A mostly β-stranded surface poses an awkward chemical problem: a binder must cover its exposed hydrophobic side chains while accommodating the acidic residues and backbone groups among them. Here that surface belonged to a bacterial DUF1573 domain-containing protein, and the binder was a helical minibinder of 63 residues.

Target sequence: MKIKHCRELIITLISLTFFISCDYGTKKIAKSEISDKEYDFGEISISDSIVHSFFIKNSSTTPLKIYEVASSCGCTTTNFTKTNIGLNEHASIQVVFKPDRKGYIEKSIIVETNTDPPFNVFYLKGIVK

Starting binder: DLEFLRKMYNEFVEIAREKGAEELRRESLKRFMKYNKDKGLSKEETQEVLDMMNEIWDYYQSQ

All structures and binding effects were computed from modelled interfaces rather than measured. The binder laid helices 2 and 3 against the target's strands and adjoining loops. Each trial made one substitution in the parent sequence, meaning the best design at that point.

## Trial 1: W57Y

Binder Trp57, on helix 3, lay against target Ile29, Asp116 and Pro118. The W57Y variant, set against the parent sequence, was predicted to be a weaker binder. Tyrosine reached only Pro118, suggesting that its smaller ring could not span the patch.

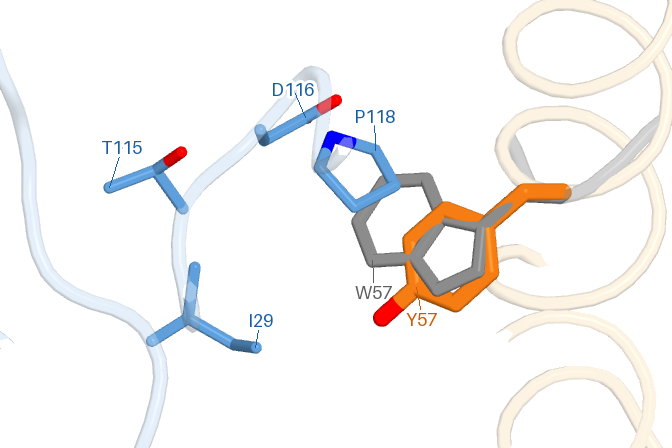
W57Y, with the old side chain in gray, the new in orange, and target Ile29, Asp116 and Pro118 in blue. These views use one predicted model apiece and draw its polar contacts as dashes; some don't hold up in repeat predictions, and the text doesn't count them.

## Trial 2: N54M

Binder Asn54, on helix 3, touched target Pro117 and Phe119 and hydrogen-bonded to the Phe119 backbone. Applied to the parent sequence, N54M strongly disfavored predicted binding. No reliable pose emerged, plausibly because methionine cannot replace that hydrogen bond.

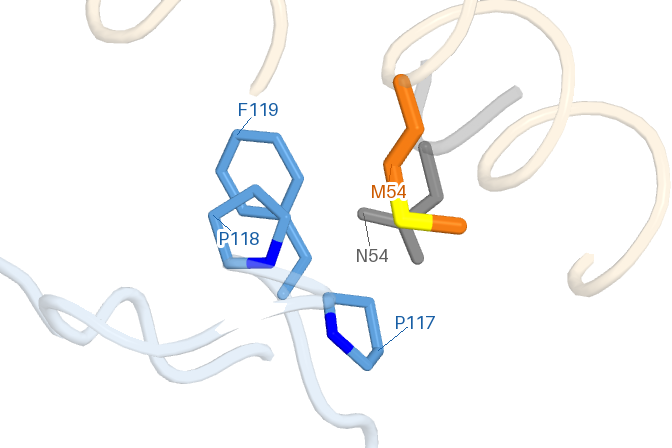
N54M beside target Pro117, Pro118 and Phe119.

## Trial 3: N54D

N54D put a carboxylate in place of the amide bonded to target Phe119. The computed effect on binding was strongly negative, and the binder could not be placed with confidence. Aspartate has asparagine's shape, so the likely trouble was its charge or its lack of a hydrogen-bond donor.

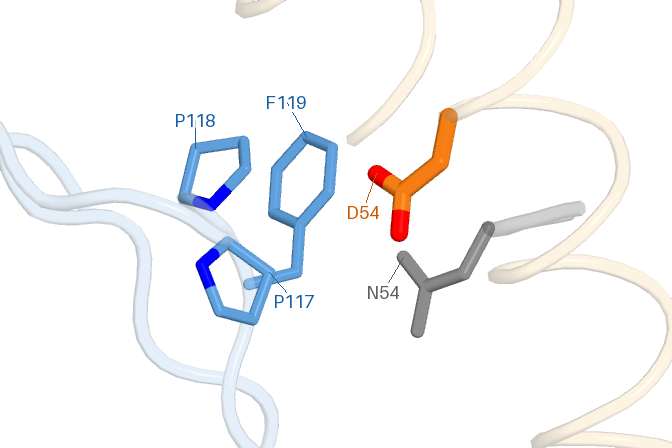
N54D with target Pro117 through Phe119.

## Trial 4: W57K

W57K exchanged the indole covering target Ile29, Asp116 and Pro118 for a flexible cation. The variant was predicted to bind far less tightly than the parent sequence, and its pose was uncertain. Any attraction to Asp116 apparently could not compensate for the lost ring.

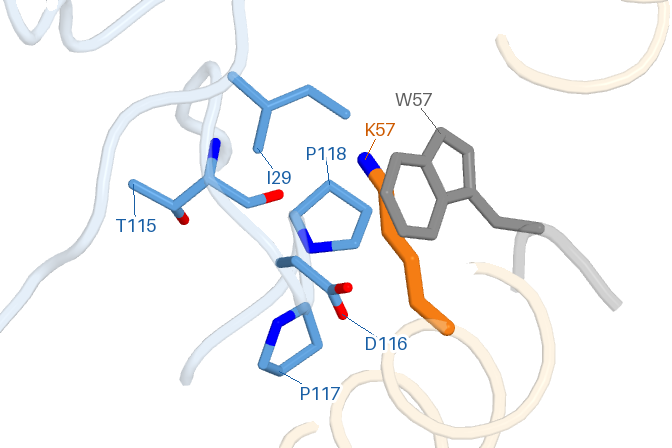
W57K laid onto the earlier design's pose, near target Ile29, Asp116 and Pro118.

## Trial 5: Q47E

Binder Gln47, on helix 3, hydrogen-bonded to target Tyr123. The Q47E variant was a stronger predicted binder and became the parent sequence. Glutamate kept the bond, perhaps as a better acceptor for the phenolic hydroxyl. Elsewhere, binder Leu29 gained contact with target Phe119, and binder Asn36 bonded to the backbone of target Ser72.

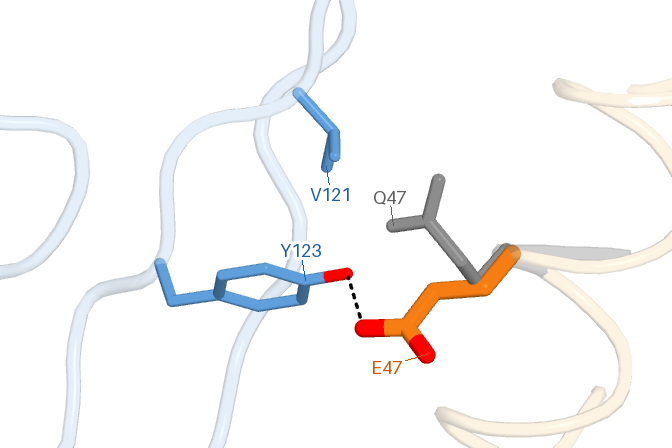
Q47E beside target Val121 and Tyr123.

## Trial 6: R25Y

Binder Arg25, on helix 2, lay against target Tyr67, Pro118 and Phe119 and formed a salt bridge with Glu112. R25Y heavily disfavored modelled binding and left no dependable pose. Tyrosine presumably could not reproduce arginine's combination of reach and positive charge.

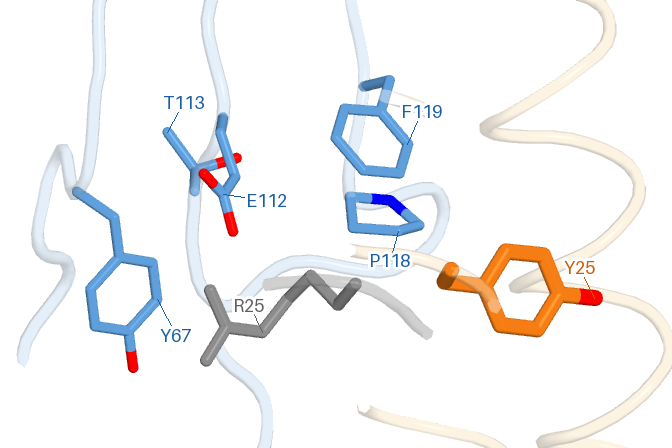
R25Y superimposed on the earlier design's pose, with target Tyr67, Glu112, Pro118 and Phe119.

## Trial 7: L29I

Binder Leu29, on helix 2, contacted target Glu68 and Phe119. The predicted effect of L29I was strongly negative. Isoleucine retained those neighbors and added Ala70, Ile110 and Glu112, so the contacts did not explain the loss. Branching at the β-carbon may have fitted this helical position poorly.

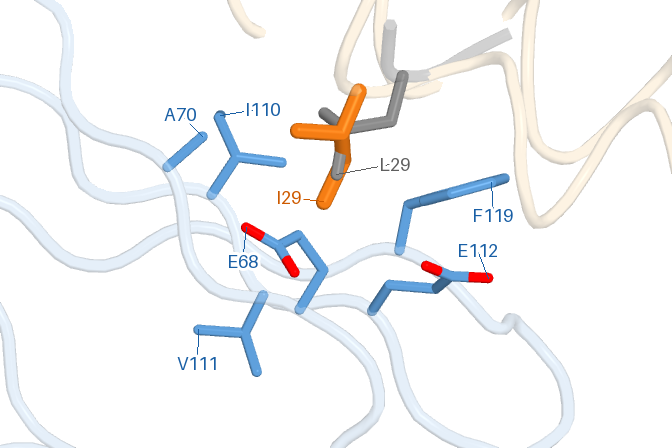
L29I among target Glu68, Ala70, Ile110, Glu112 and Phe119.

## Trial 8: K43T

Binder Lys43, on helix 3, touched target Tyr123 and formed a salt bridge with Glu106. The K43T variant was expected to bind about as tightly as the parent sequence and was not kept. Threonine touched both residues without the bridge, suggesting that the ion pair contributed little.

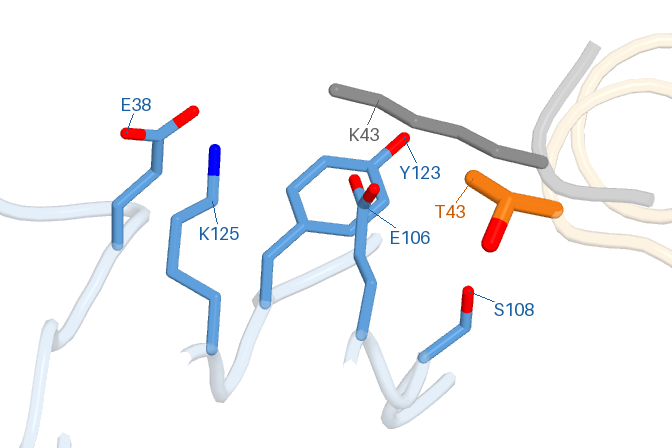
K43T near target Glu106 and Tyr123.

## Trial 9: N54V

N54V removed the binder amide that met target Pro117 and the Phe119 backbone. Set against the parent sequence, the variant was a weaker binder in the model. Valine touched only Phe119, the pose shifted, and binder Arg25 traded its salt bridge with target Glu112 for one with Asp116. The missing hydrogen bond may have helped hold the binder in register.

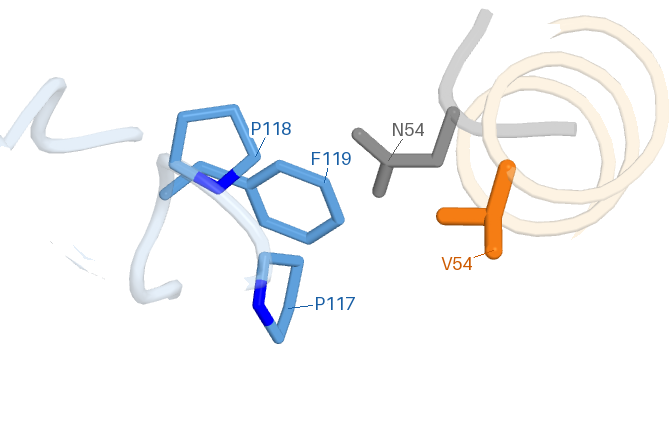
N54V alongside target Pro117, Pro118 and Phe119.

## Trial 10: E47D

E47D shortened the binder side chain that hydrogen-bonded to target Tyr123. The substitution was computed to be binding-neutral, and Glu47 stayed. Aspartate preserved the bond, so either carboxylate seemed adequate. Binder Lys43 lost its bridge to target Glu106, again without evident cost.

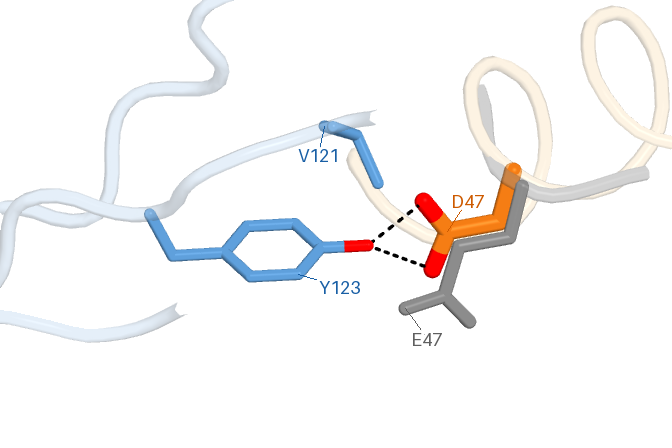
E47D next to target Val121 and Tyr123.

## Trial 11: R26Y

Binder Arg26, on helix 2, only grazed target Glu112. The effect of R26Y on predicted binding was strongly negative. Tyrosine was just as peripheral, but binder Leu29 and Asn36 lost their respective contacts with target Phe119 and Ser72. Removing a positive charge near an acidic surface may have mattered, though the local contacts gave no explanation.

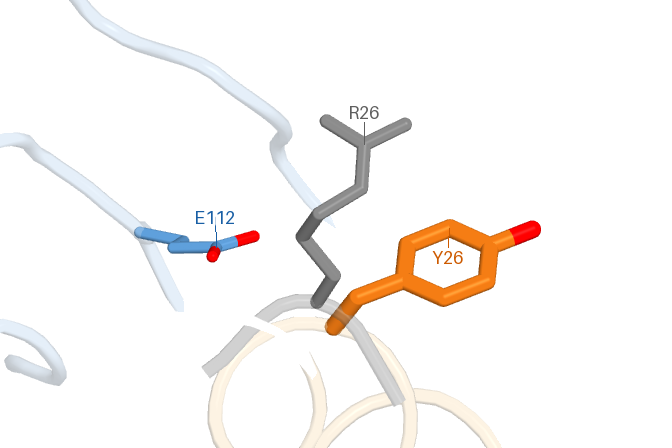
R26Y with target Glu112.

## Trial 12: M33G

Binder Met33, on helix 2, rested on target Ala70. The M33G variant was predicted to bind much less tightly than the parent sequence. Glycine made no persistent contact, and other interactions rearranged, with binder Leu50 leaving target Ile110. Lost packing and a more flexible helix could both have contributed.

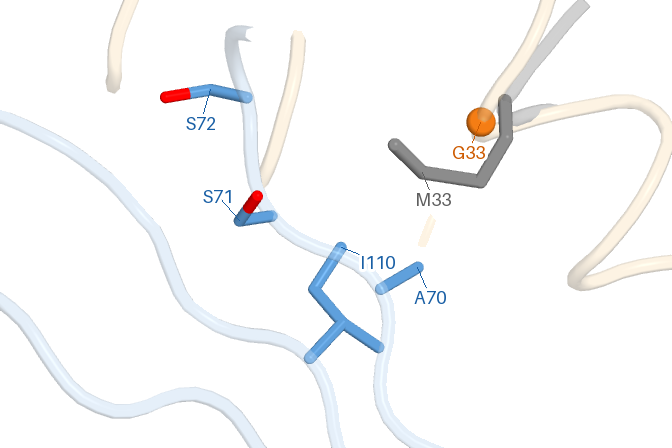
M33G near target Ala70, Ser71, Ser72 and Ile110.

## Trial 13: L29V

L29V shortened the binder leucine lying against target Glu68 and Phe119. The variant was a far weaker predicted binder than the parent sequence, although valine kept both contacts. Valine shares isoleucine's β-branch, which strengthened the suspicion that side-chain shape mattered here.

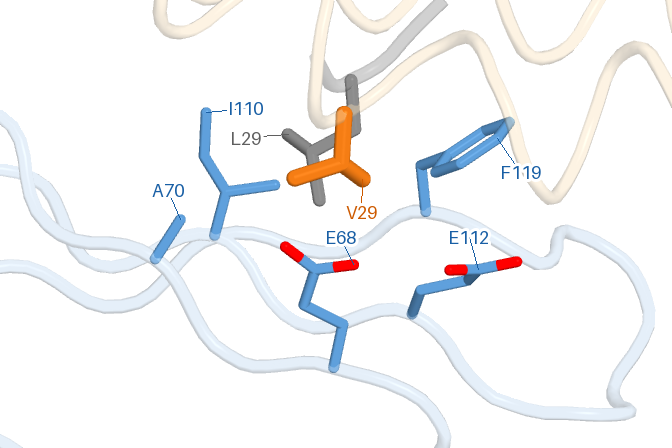
L29V among target Glu68, Ala70, Ile110 and Phe119.

## Trial 14: N54Q

N54Q added a methylene to the side chain bonded to the backbone of target Phe119. Applied to the parent sequence, it strongly disfavored computed binding and gave no trustworthy pose. An amide alone was apparently insufficient without asparagine's shorter reach.

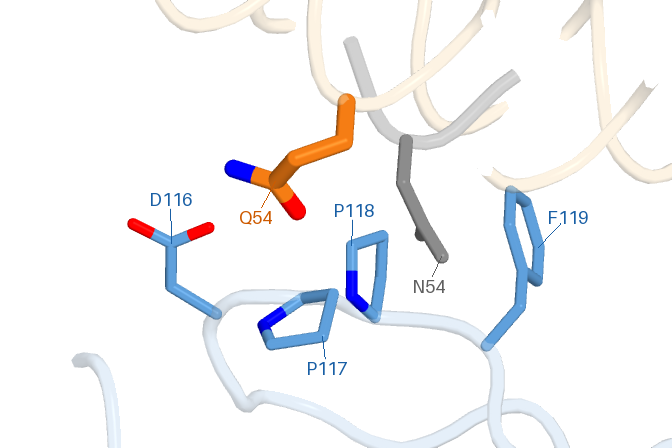
N54Q beside target Asp116 through Phe119.

## Trial 15: N54D

N54D recurred, now in the Glu47 background, where binder Asn54 still met target Pro117 and Phe119. Its predicted effect was again strongly negative, with the pose unresolved. This fitted the idea that asparagine donated a hydrogen bond to the target backbone.

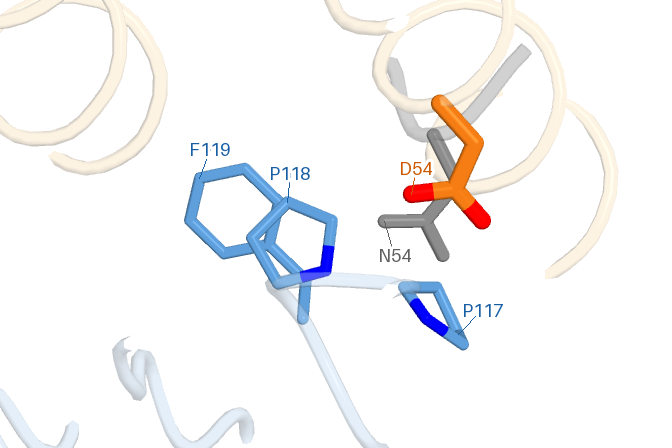
N54D shown with target Pro117, Pro118 and Phe119.

## Trial 16: M53K

Binder Met53, on helix 3, leaned on target Phe119. The M53K variant was modelled as binding far less tightly than the parent sequence, and no convincing placement was found. Lysine is similarly long, but its charge was probably costly to desolvate there.

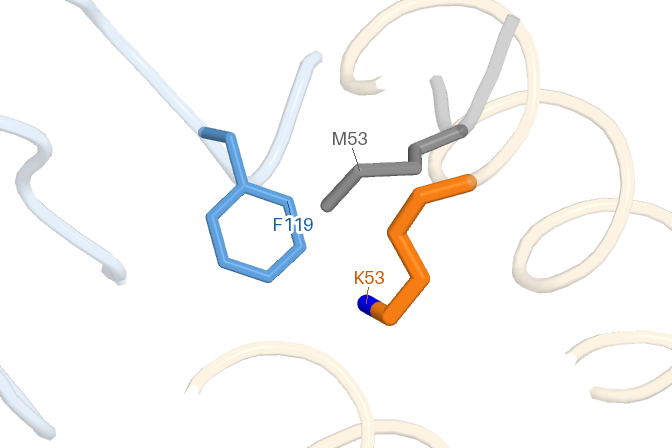
M53K next to target Phe119.

## Trial 17: L50E

Binder Leu50, on helix 3, covered target Ile110 and Val121. The L50E variant was predicted to be a much weaker binder. Glutamate left Ile110, touched Asn120 and Val121, and bonded to the Val121 backbone, while binder Asn36 and Glu47 lost their hydrogen bonds to the target. The new bond seemingly could not pay for a charge on a hydrophobic patch.

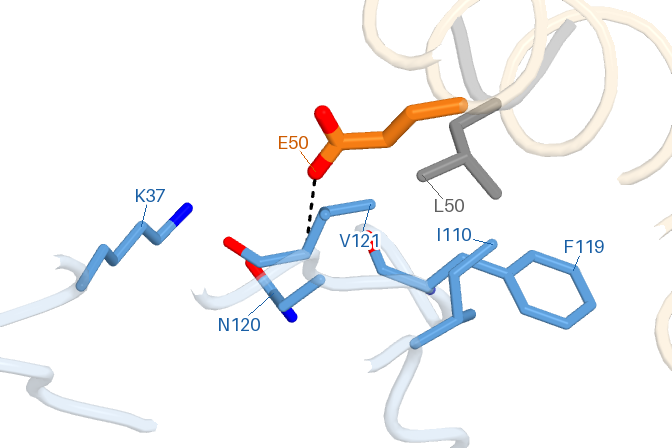
L50E with target Ile110, Asn120 and Val121.

## Trial 18: L50I

L50I replaced the same leucine, over target Ile110 and Val121, with its isomer. The substitution favored predicted binding and entered the parent sequence. Isoleucine kept both neighbors, while binder Leu29 lost contact with target Phe119. A snugger hydrophobic fit was possible, but the contacts did not establish a cause.

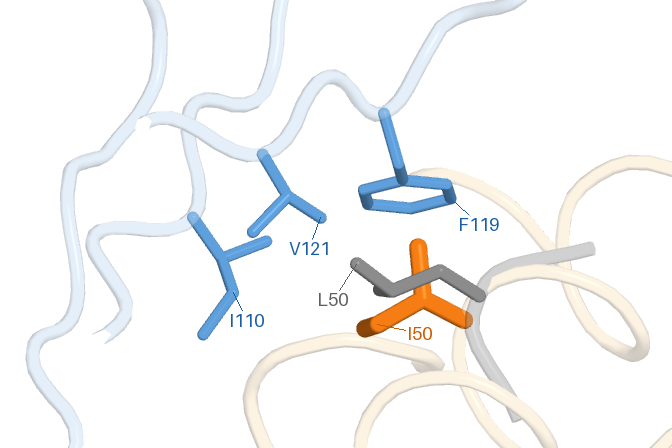
L50I beside target Ile110, Phe119 and Val121.

## Trial 19: S28V

Binder Ser28, on helix 2, just brushed target Phe119. The computed effect of S28V on binding was strongly negative. Valine settled against Phe119, as did binder Leu29 and Ile50, and binder Glu47 packed against target Tyr123. These added contacts left the loss unexplained, though crowding or valine's modest helix propensity might have contributed.

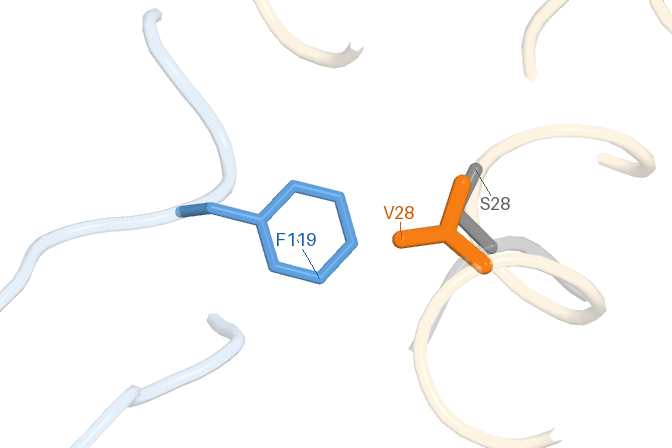
S28V near target Phe119.

## The final design and what the target wants

The best design carried Q47E and L50I. It had a confidently modelled interface and was predicted to bind far better than the starting binder.

Final binder: DLEFLRKMYNEFVEIAREKGAEELRRESLKRFMKYNKDKGLSKEETEEVIDMMNEIWDYYQSQ

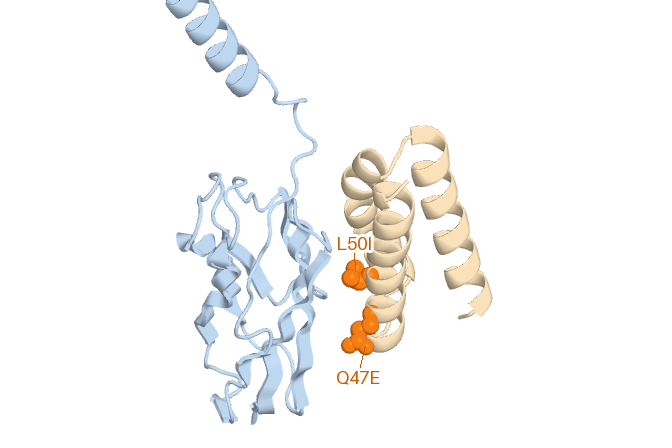
The final complex, with the target in pale blue, the binder in pale orange, and the Q47E and L50I side chains as orange spheres.

The predictions favored a hydrophobic center over target Ala70, Ile110, Phe119 and Val121, supplied by binder Leu29, Met33, Ile50 and Met53 alongside the untested Phe32. Shape preferences were local, with leucine preferred at position 29 and isoleucine at 50. Binder Trp57 provided the broad ring favored beside target Ile29 and Pro118.

Among the binder's polar residues, the predictions favored Asn54 for the target's Phe119 backbone, Arg25 for Glu112, and a carboxylate at position 47 for Tyr123, whereas position 43 tolerated threonine. They disfavored every replacement tried for Asn54, glutamate at 50, lysine at 53, glycine at 33 and β-branching at 29. They also argued against tyrosine at 26 and valine at 28, where the original residues scarcely met the target.